Side-chain choices in a minibinder against heme oxygenase HemO

This site on HemO, a heme oxygenase from Gammaproteobacteria, mixes oily methionines and leucines with charged and polar side chains. A binder has to cover the nonpolar surface while finding partners for the polar groups it shields from water.

Target sequence: MKQAADPQAFSVYLKEGTQTIHDELDQRVMQLNPFADKAHYQGFLRMQLRLHTAGEQVYHNQQINNLMPEIEQRSRLYAVLQDCVDLAIPVELQQHDQQVGKLFKIADPYAGLGWLYTIEGSTLGAAMLLKHVKNSLGLSEAYGARHMAAHSDGRATHWREFKAILDSLTLNDLQRKQALDAAKQAFYFVTETVDEIMVIGKKEVAG

Starting 75-residue binder: MEEIFVVTSQDLEIFSPETLEEILKKVDKADSPEPTISPEEAKRLFEEIKRKLENGEEIDLDKAVEVKLPYSWPL

Folding the sequences together gives this model.
């Protein structure tokens, strides 16, 4: 019988290890006014496309599917692609963004868990984002904001069940660290993408 | 460059799943996402909500929506 001085719950370990990066990213995205108009939102969607493309390999990974039953059904890449079409993002830009996302190789299944945490964790905030997108741009879960739609079991339940599966896994310290490092890599990738494609040319004030 | 107050997805986890679903339903029914309180007041209310939850006190869900709707943002 293993005497548990139980390690911190895996989902809490990931949350605490990424909290600063996540907070800084949320602030950065907000400063860029992603819902100000169509052009700003197109940039936001292209960022989502890169992230979801990079993560798609994890949703189809056999070892991940063995660890997390039904994870493939959680993928939202198709919805993001439909939103890109709805917003008339040029096909060549969509293809470029998918090529960028596919450059990642996430071969280690524990790194895959970190990427899943980052991607799946964004769905709670989508409720508020959807309200802003509806109000500012006239979009909806049926057009332009499909990837922000609620789940049939409810957003909070959907996220709680994902975390419960994560927390049920038996992981050693190295495996937990591999996941945390990958979650950070995912957040850094998003940050770099935001700075590349969501910065709409504004006149800079010399300081 | 001025920092802005943001309630992140991770900050939403202070609520039970049942409470969070109720907050999300109220968000869905709101007429406008525009702020009705300042960033400073929103931060104060959020900290008060956290304290009440830690102490097992009831919280005002309308106030929770007042903080979260205008100041909760992606990713």
């Amino acid at each position: 019988m293993k005497q548990a001085a139980d390690p911190q719950a895996f989902s809490v370990y990931l949350k605490e290890g990424t909290q600063t990066i996540h907070d800084e990213l949320d602030q950065r995205v907000m400063q860029l006014n992603p819902f100000a108009d169509k052009a700003h939102y197109q940039g936001f969607l292209r960022m989502q496309l890169r992230l979801h493309t990079a993560g798609e390999q994890v949703y189809h990974n056999q070892q991940i599917n063995n660890l997390m039953p039904e994870i493939e059904q959680r993928s939202r890449l198709y919805a993001v692609l439909q939103d890109c079409v709805d917003l008339a993002i040029p096909v060549e830009l969509q293809q470029h963004d998918q090529q960028v996302g596919k450059l990642f190789k996430i071969a280690d299944p524990y790194a895959g868990l970190g990427w899943l945490y980052t991607i799946e964790g964004s769905t709670l905030g989508a409720a508020m984002l959807l309200k802003h997108v509806k109000n500012s741009l006239g979009l909806s879960e049926a057009y332009g904001a499909r990837h922000m739609a609620a789940h049939s079991d409810g957003r909070a339940t959907h996220w709680r069940e994902f975390k419960a599966i994560l927390d049920s896994l038996t992981l050693n310290d190295l495996q937990r660290k591999q996941a945390l490092d990958a979650a950070k890599q995912a957040f850094y990738f998003v940050t770099e993408t935001v700075d590349e494609i969501m910065v709409i040319g504004k006149k800079e004030v010399a300081g | 460059m001025e920092e802005i107050f943001v309630v992140t997805s991770q900050d939403l986890e202070i609520f039970s799943p049942e409470t969070l679903e109720e907050i999300l339903k109220k968000v869905d029914k709101a007429d406008s996402p525009e702020p009705t309180i300042s960033p400073e007041e929103a931060k104060r209310l959020f900290e008060e909500i956290k304290r009440k939850l830690e102490n097992g006190e009831e919280i005002d869900l309308d106030k929770a929506v007042e903080v979260k709707l205008p100041y909760s943002w992606p990713l």

All structures and outcomes here are computed, with a predicted interface score standing in for an assay. Each mutant is made from, and compared with, the best binder so far, called the template.

Q: What does L75F do at the binder's C-terminus?

A: Predicted affinity is about unchanged. Phenylalanine keeps the leucine's contacts with target Leu25, Met47 and Val190 and its backbone hydrogen bond to Asp26, and also reaches Leu51. The hydrophobic pocket seems to accept a ring without rewarding it, so leucine stays.

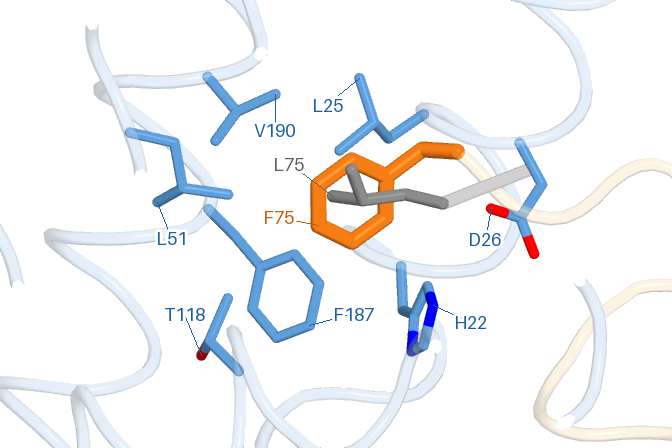
L75F near target Leu25, Leu51 and Val190, with the old side chain gray, the new one orange and target residues blue. Dashes in these pictures mark polar contacts in a single prediction; the discussion ignores those that don't recur across predictions.

Q: How does K68I, in the binder's fourth helix, fare?

A: The predicted effect is large and positive, and this mutant becomes the template. Both side chains lie against target Met128, so the likely gain is a better chemical match: a branched hydrocarbon meets methionine without bringing a charge along. Binder Leu75 also shifts, leaving target Val190 and touching Val29 and Phe44.

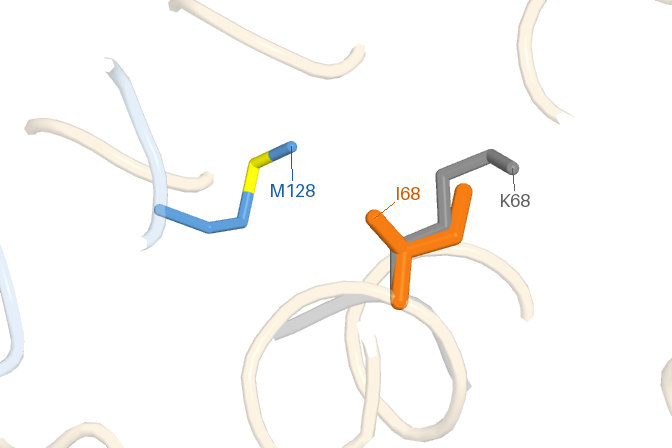
K68I beside target Met128.

Q: What follows from I4Y in the N-terminal loop?

A: The score is about level, and isoleucine remains. It touches target Met30 and Gln31, whereas tyrosine touches Gln27 and Gln31, apparently an even trade.

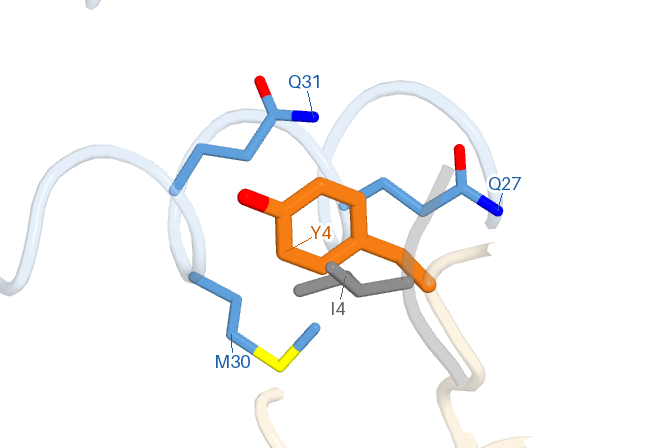
I4Y with target Gln27, Met30 and Gln31.

Q: What is the effect of L12Y+V27L+P70Q?

A: This mutant is far inferior by the score and is dropped. In the template, binder Val27 rests on target Met128, while binder Leu12 grazes target Leu124 and Met128, and binder Pro70 grazes target Met30 and His132. The mutant cannot be placed reliably on the target. Crowding near that Met128 is conceivable, but no single mutation can be blamed.

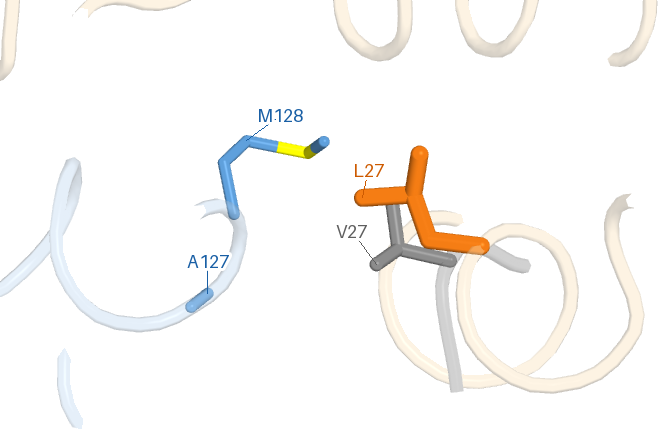
V27L with target Ala127 and Met128.

Q: Does the loop mutation P33V matter?

A: Its predicted effect is neutral, so the template stands. Valine covers target Lys131, His132 and Asn135 just as proline does, suggesting that the rigid ring is dispensable.

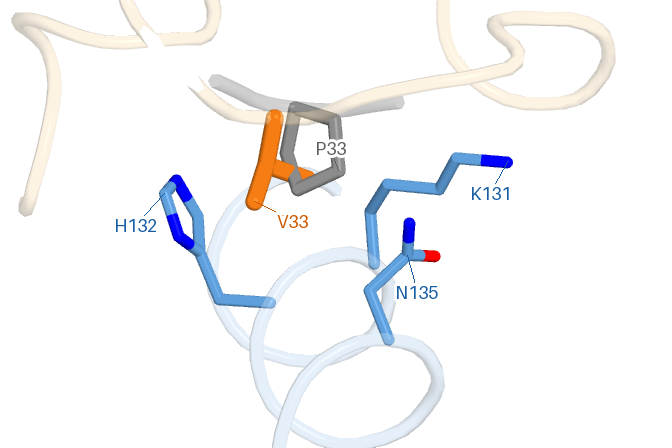
P33V against target Lys131, His132 and Asn135.

Q: What about A30I, a few residues earlier?

A: Predicted affinity hardly moves, and alanine is kept. Either residue hydrogen-bonds to target Lys131 through its backbone, an interaction that needs no larger side chain.

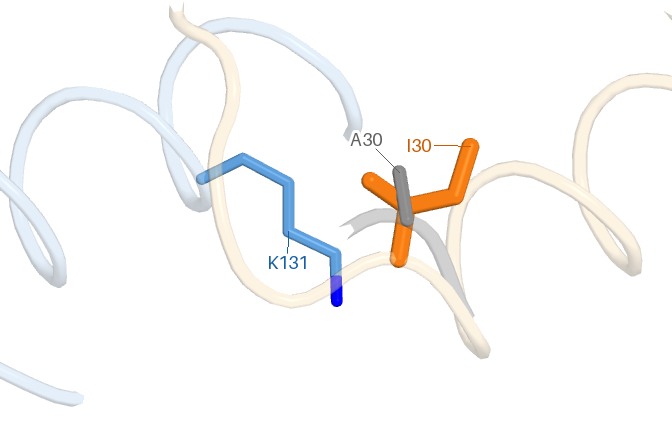
A30I beside target Lys131.

Q: What happens when E21D shortens an acid in the second helix?

A: The mutant ties with the template and is set aside. Glutamate touches target Ala156 and hydrogen-bonds to Thr157. Aspartate keeps the first contact and bonds to that alanine's backbone instead.

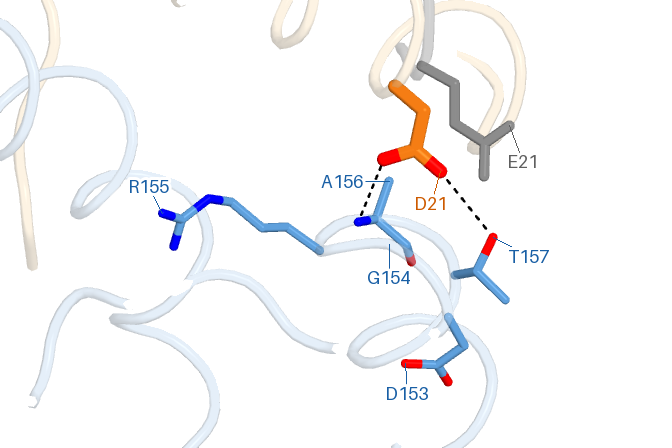
E21D near target Arg155, Ala156 and Thr157.

Q: And when E21V removes the charge?

A: Again the predicted effect is neutral, and glutamate stays. Valine loses the hydrogen bond and only brushes target Ala156, so this position probably contributes little.

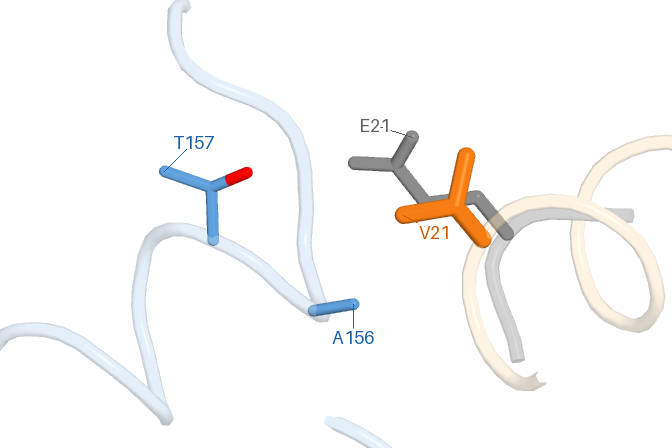
E21V with target Ala156 and Thr157.

Q: How does V6N+Q10N+P70N compare?

A: It underperforms badly in silico and is discarded. Binder Val6 sits against target Gln27 and Met30, which asparagine merely skims. Binder position 10 still touches target Lys15, position 70 loses its faint contacts, and Pro33 and Leu69 lose some packing too. Reduced nonpolar contact may be responsible, though the three effects cannot be separated.

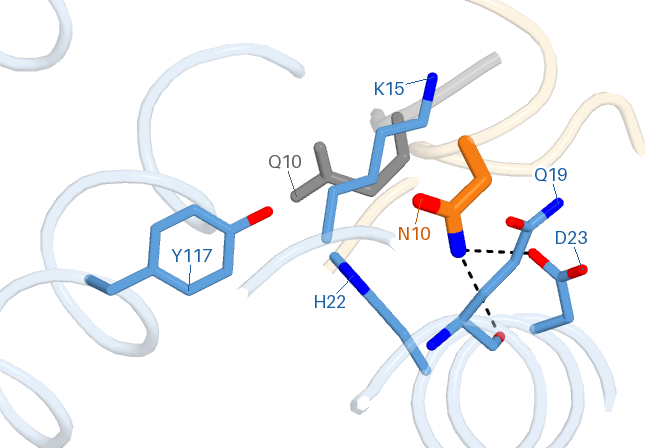
Q10N among target Lys15, His22 and Tyr117.

Q: What does L24E do in the second helix?

A: Predicted affinity increases, and the mutation is carried forward. Leucine lies against target Met128 and Arg155; glutamate lies against Ala127 and Arg155 and forms a salt bridge with the arginine. A polar residue plausibly suits this charged neighbour better than leucine does.

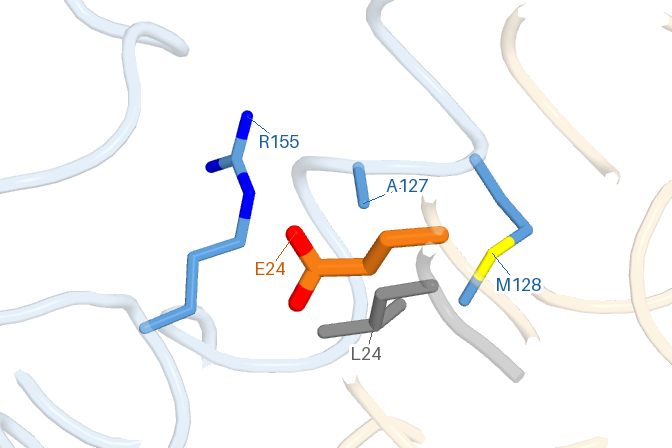
L24E with target Ala127, Met128 and Arg155.

Q: What comes of T8D+L69M+P74I?

A: The predicted effect is negative, leaving the template in place. Binder Thr8 contacts target His22, Asp23 and Asp26, which aspartate abandons for a salt bridge with Lys15. Binder Met69 loses the leucine's packing against target Met128 and Lys131 and its backbone hydrogen bond to His132. Binder Ile74 keeps target Leu129 and exchanges Gly125 for Phe44. Together, the losses seem to outweigh the new contacts.

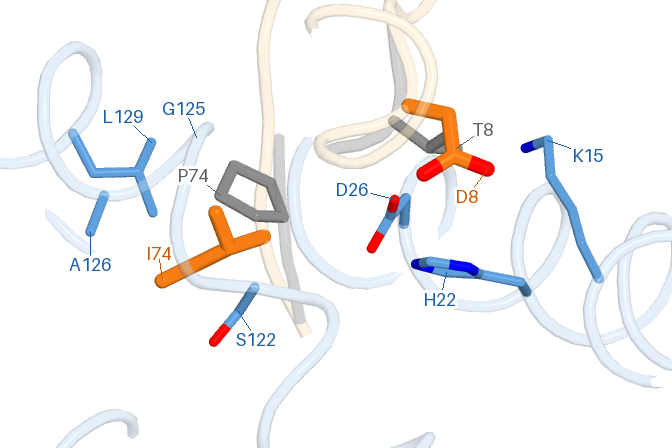
P74I and T8D near target Lys15, His22, Asp26 and Leu129.

Q: Does the extra carbon of V6I register?

A: The score is essentially the same, and valine is retained. Both branched side chains lie along target Asp26, Gln27 and Met30.

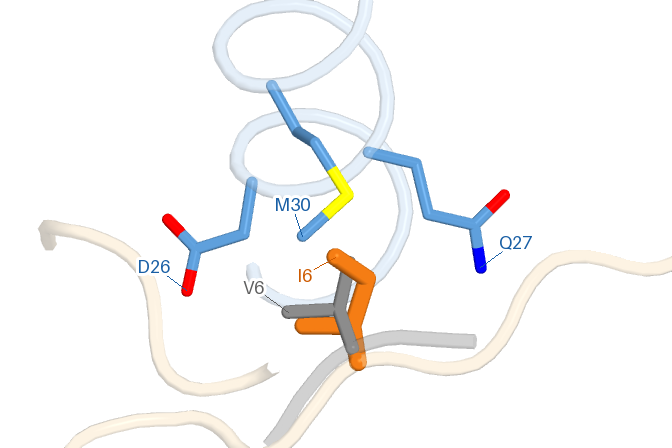
V6I against target Asp26, Gln27 and Met30.

Q: What happens when E24N replaces the acid with an amide?

A: Predicted affinity holds about steady, and glutamate stays. Asparagine loses the salt bridge and only grazes target Ala127, Met128 and Arg155. The benefit of L24E may therefore owe more to polarity than to charge pairing, although new hydrogen bonds from binder Ile4 and Gln10 could be compensating here.

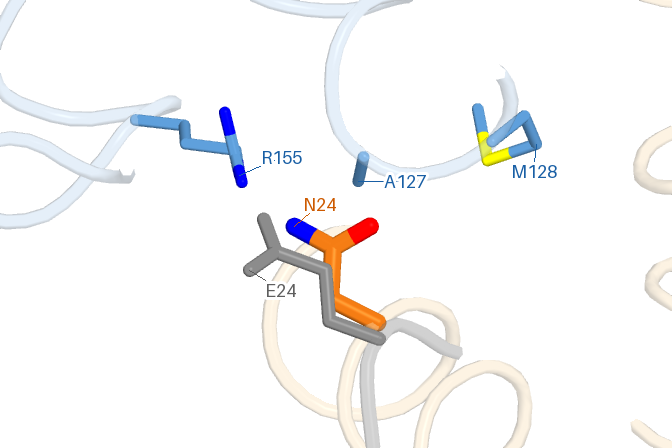
E24N near target Ala127, Met128 and Arg155.

Q: How does T8Y+S72E+P74R fare?

A: Predicted affinity decreases sharply, and none of the three is kept. Binder Tyr8 loses the threonine's contact with target His22, while binder Glu72 adds target Gly125 to the serine's contact with Met128. Binder Arg74 leaves the proline's place on target Gly125 and Leu129 to hydrogen-bond with His22 and the backbones of Thr118 and Gly121. Binder Ser9 loses its bond to the backbone of target Leu124. Burying new charges may cost more than these bonds repay, but no mutation is tested alone.

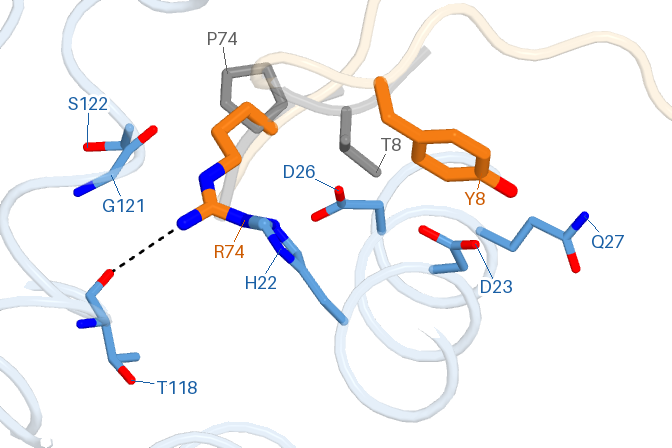
P74R and T8Y among target His22, Asp23, Asp26, Thr118 and Gly121.

Q: What is the result of I4A+E13M+E24D?

A: This mutant is inferior by the score and is not adopted. Binder Glu13 forms salt bridges with target Lys15 and Lys163 and a hydrogen bond with Trp159; methionine offers only packing against the latter two. Binder Ala4 loses target Gln31, and binder Asp24 makes no salt bridge with target Arg155. Since positions 4 and 24 tolerate other changes, E13M is the likeliest cause, though unproven.

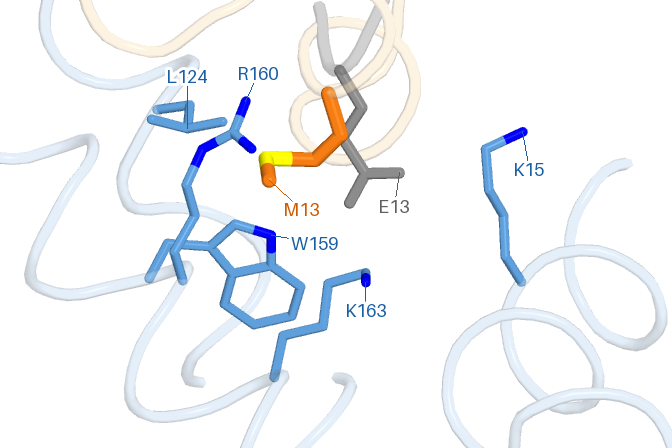
E13M with target Lys15, Trp159 and Lys163.

Q: What does V27E do in the second helix?

A: Its predicted effect is strongly negative, so valine stays. Glutamate preserves the backbone hydrogen bond to target Lys131, but its packing moves from that lysine to Met128 and no salt bridge forms. Binder Glu24 also loses packing against target Arg155. An unpaired charge against methionine is a plausible penalty, echoing K68I in reverse.

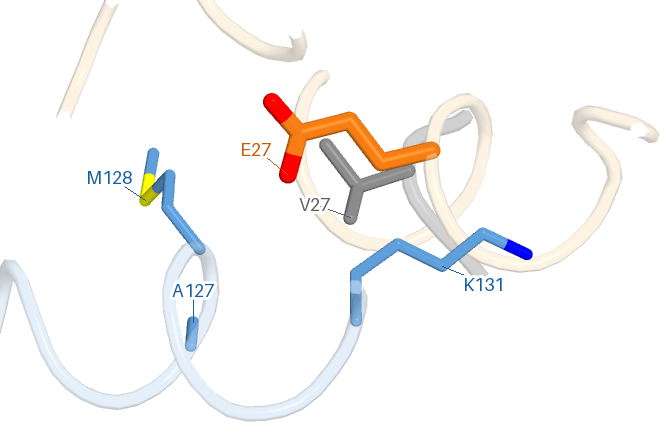
V27E beside target Ala127, Met128 and Lys131.

Q: How does I4W+W73G+P74T compare?

A: It outperforms the template in silico and replaces it. Binder Trp4 barely reaches target Gln31, and binder Gly73 gives up most of the tryptophan's contact with target Met30, Pro34, Phe35 and Leu129. Binder Thr74, however, nestles against target Val29, Met30, Phe35, Phe44 and Leu129 and makes a backbone hydrogen bond to Asp26, whereas proline touches only Gly125 and Leu129. Binder Leu75 gains a backbone bond to target His22. Glycine may give the tail the freedom to seat threonine, but the credit belongs to the combination.

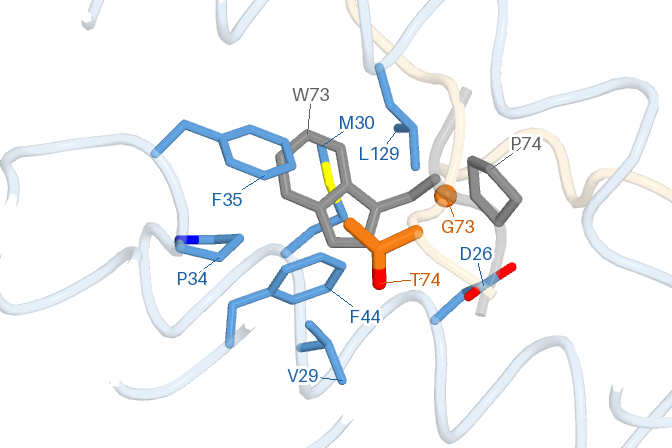
P74T and W73G near target Asp26, Val29, Met30, Phe35, Phe44 and Leu129.

Q: What happens with W4S?

A: The predicted effect is neutral, and tryptophan is kept. Serine trades a glancing contact with target Gln31 for a hydrogen bond to Gln27. This suggests that the preceding gain comes mainly from the two tail mutations.

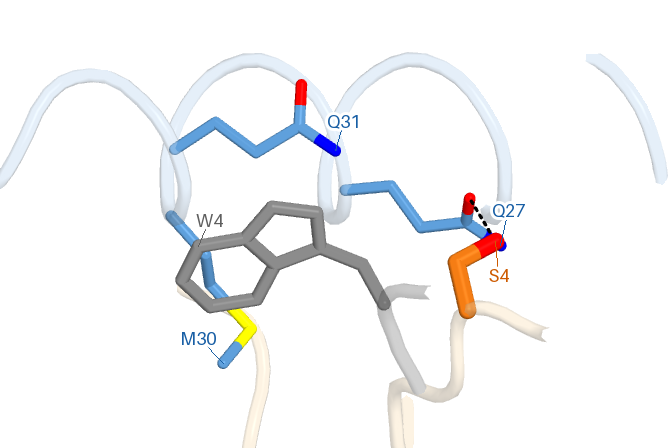
W4S with target Gln27, Met30 and Gln31.

The best design overall carries I4W+L24E+K68I+W73G+P74T. It is far superior to the start by the score, and its interface is predicted with confidence.

Final sequence: MEEWFVVTSQDLEIFSPETLEEIEKKVDKADSPEPTISPEEAKRLFEEIKRKLENGEEIDLDKAVEVILPYSGTL

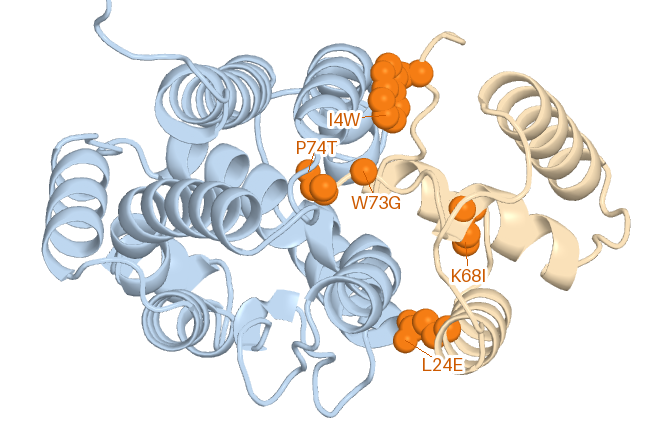
The whole final complex, with the target pale blue, the binder pale orange and side chains that differ from the start as orange spheres.

The predictions favor a nonpolar cover over target Met128, supplied by binder Leu12, Val27, Ile68 and Leu69. The clearest evidence comes from positions 68 and 27, where a branched hydrophobic residue does far better than the charged alternative. In the binder's tail, they favor Gly73 together with Thr74, followed by leucine or phenylalanine at 75, a position that reaches target Leu25, Met47 and Val190. The tail's backbone also bonds to target His22 and Asp26.

Near target Arg155, the predictions favor a polar residue at binder position 24, with glutamate and asparagine about equal. Less directly, they support keeping binder Glu13 between target Lys15 and Lys163, along with binder Thr8, Gln10 and a branched hydrophobic residue at 6. Binder positions 4, 21, 30 and 33 tolerate the single substitutions tried. What the predictions most clearly disfavor is charge at binder positions 27 and 68, against target Met128, and extra hydrogen bonds or salt bridges are no assurance of higher predicted affinity when existing packing is lost.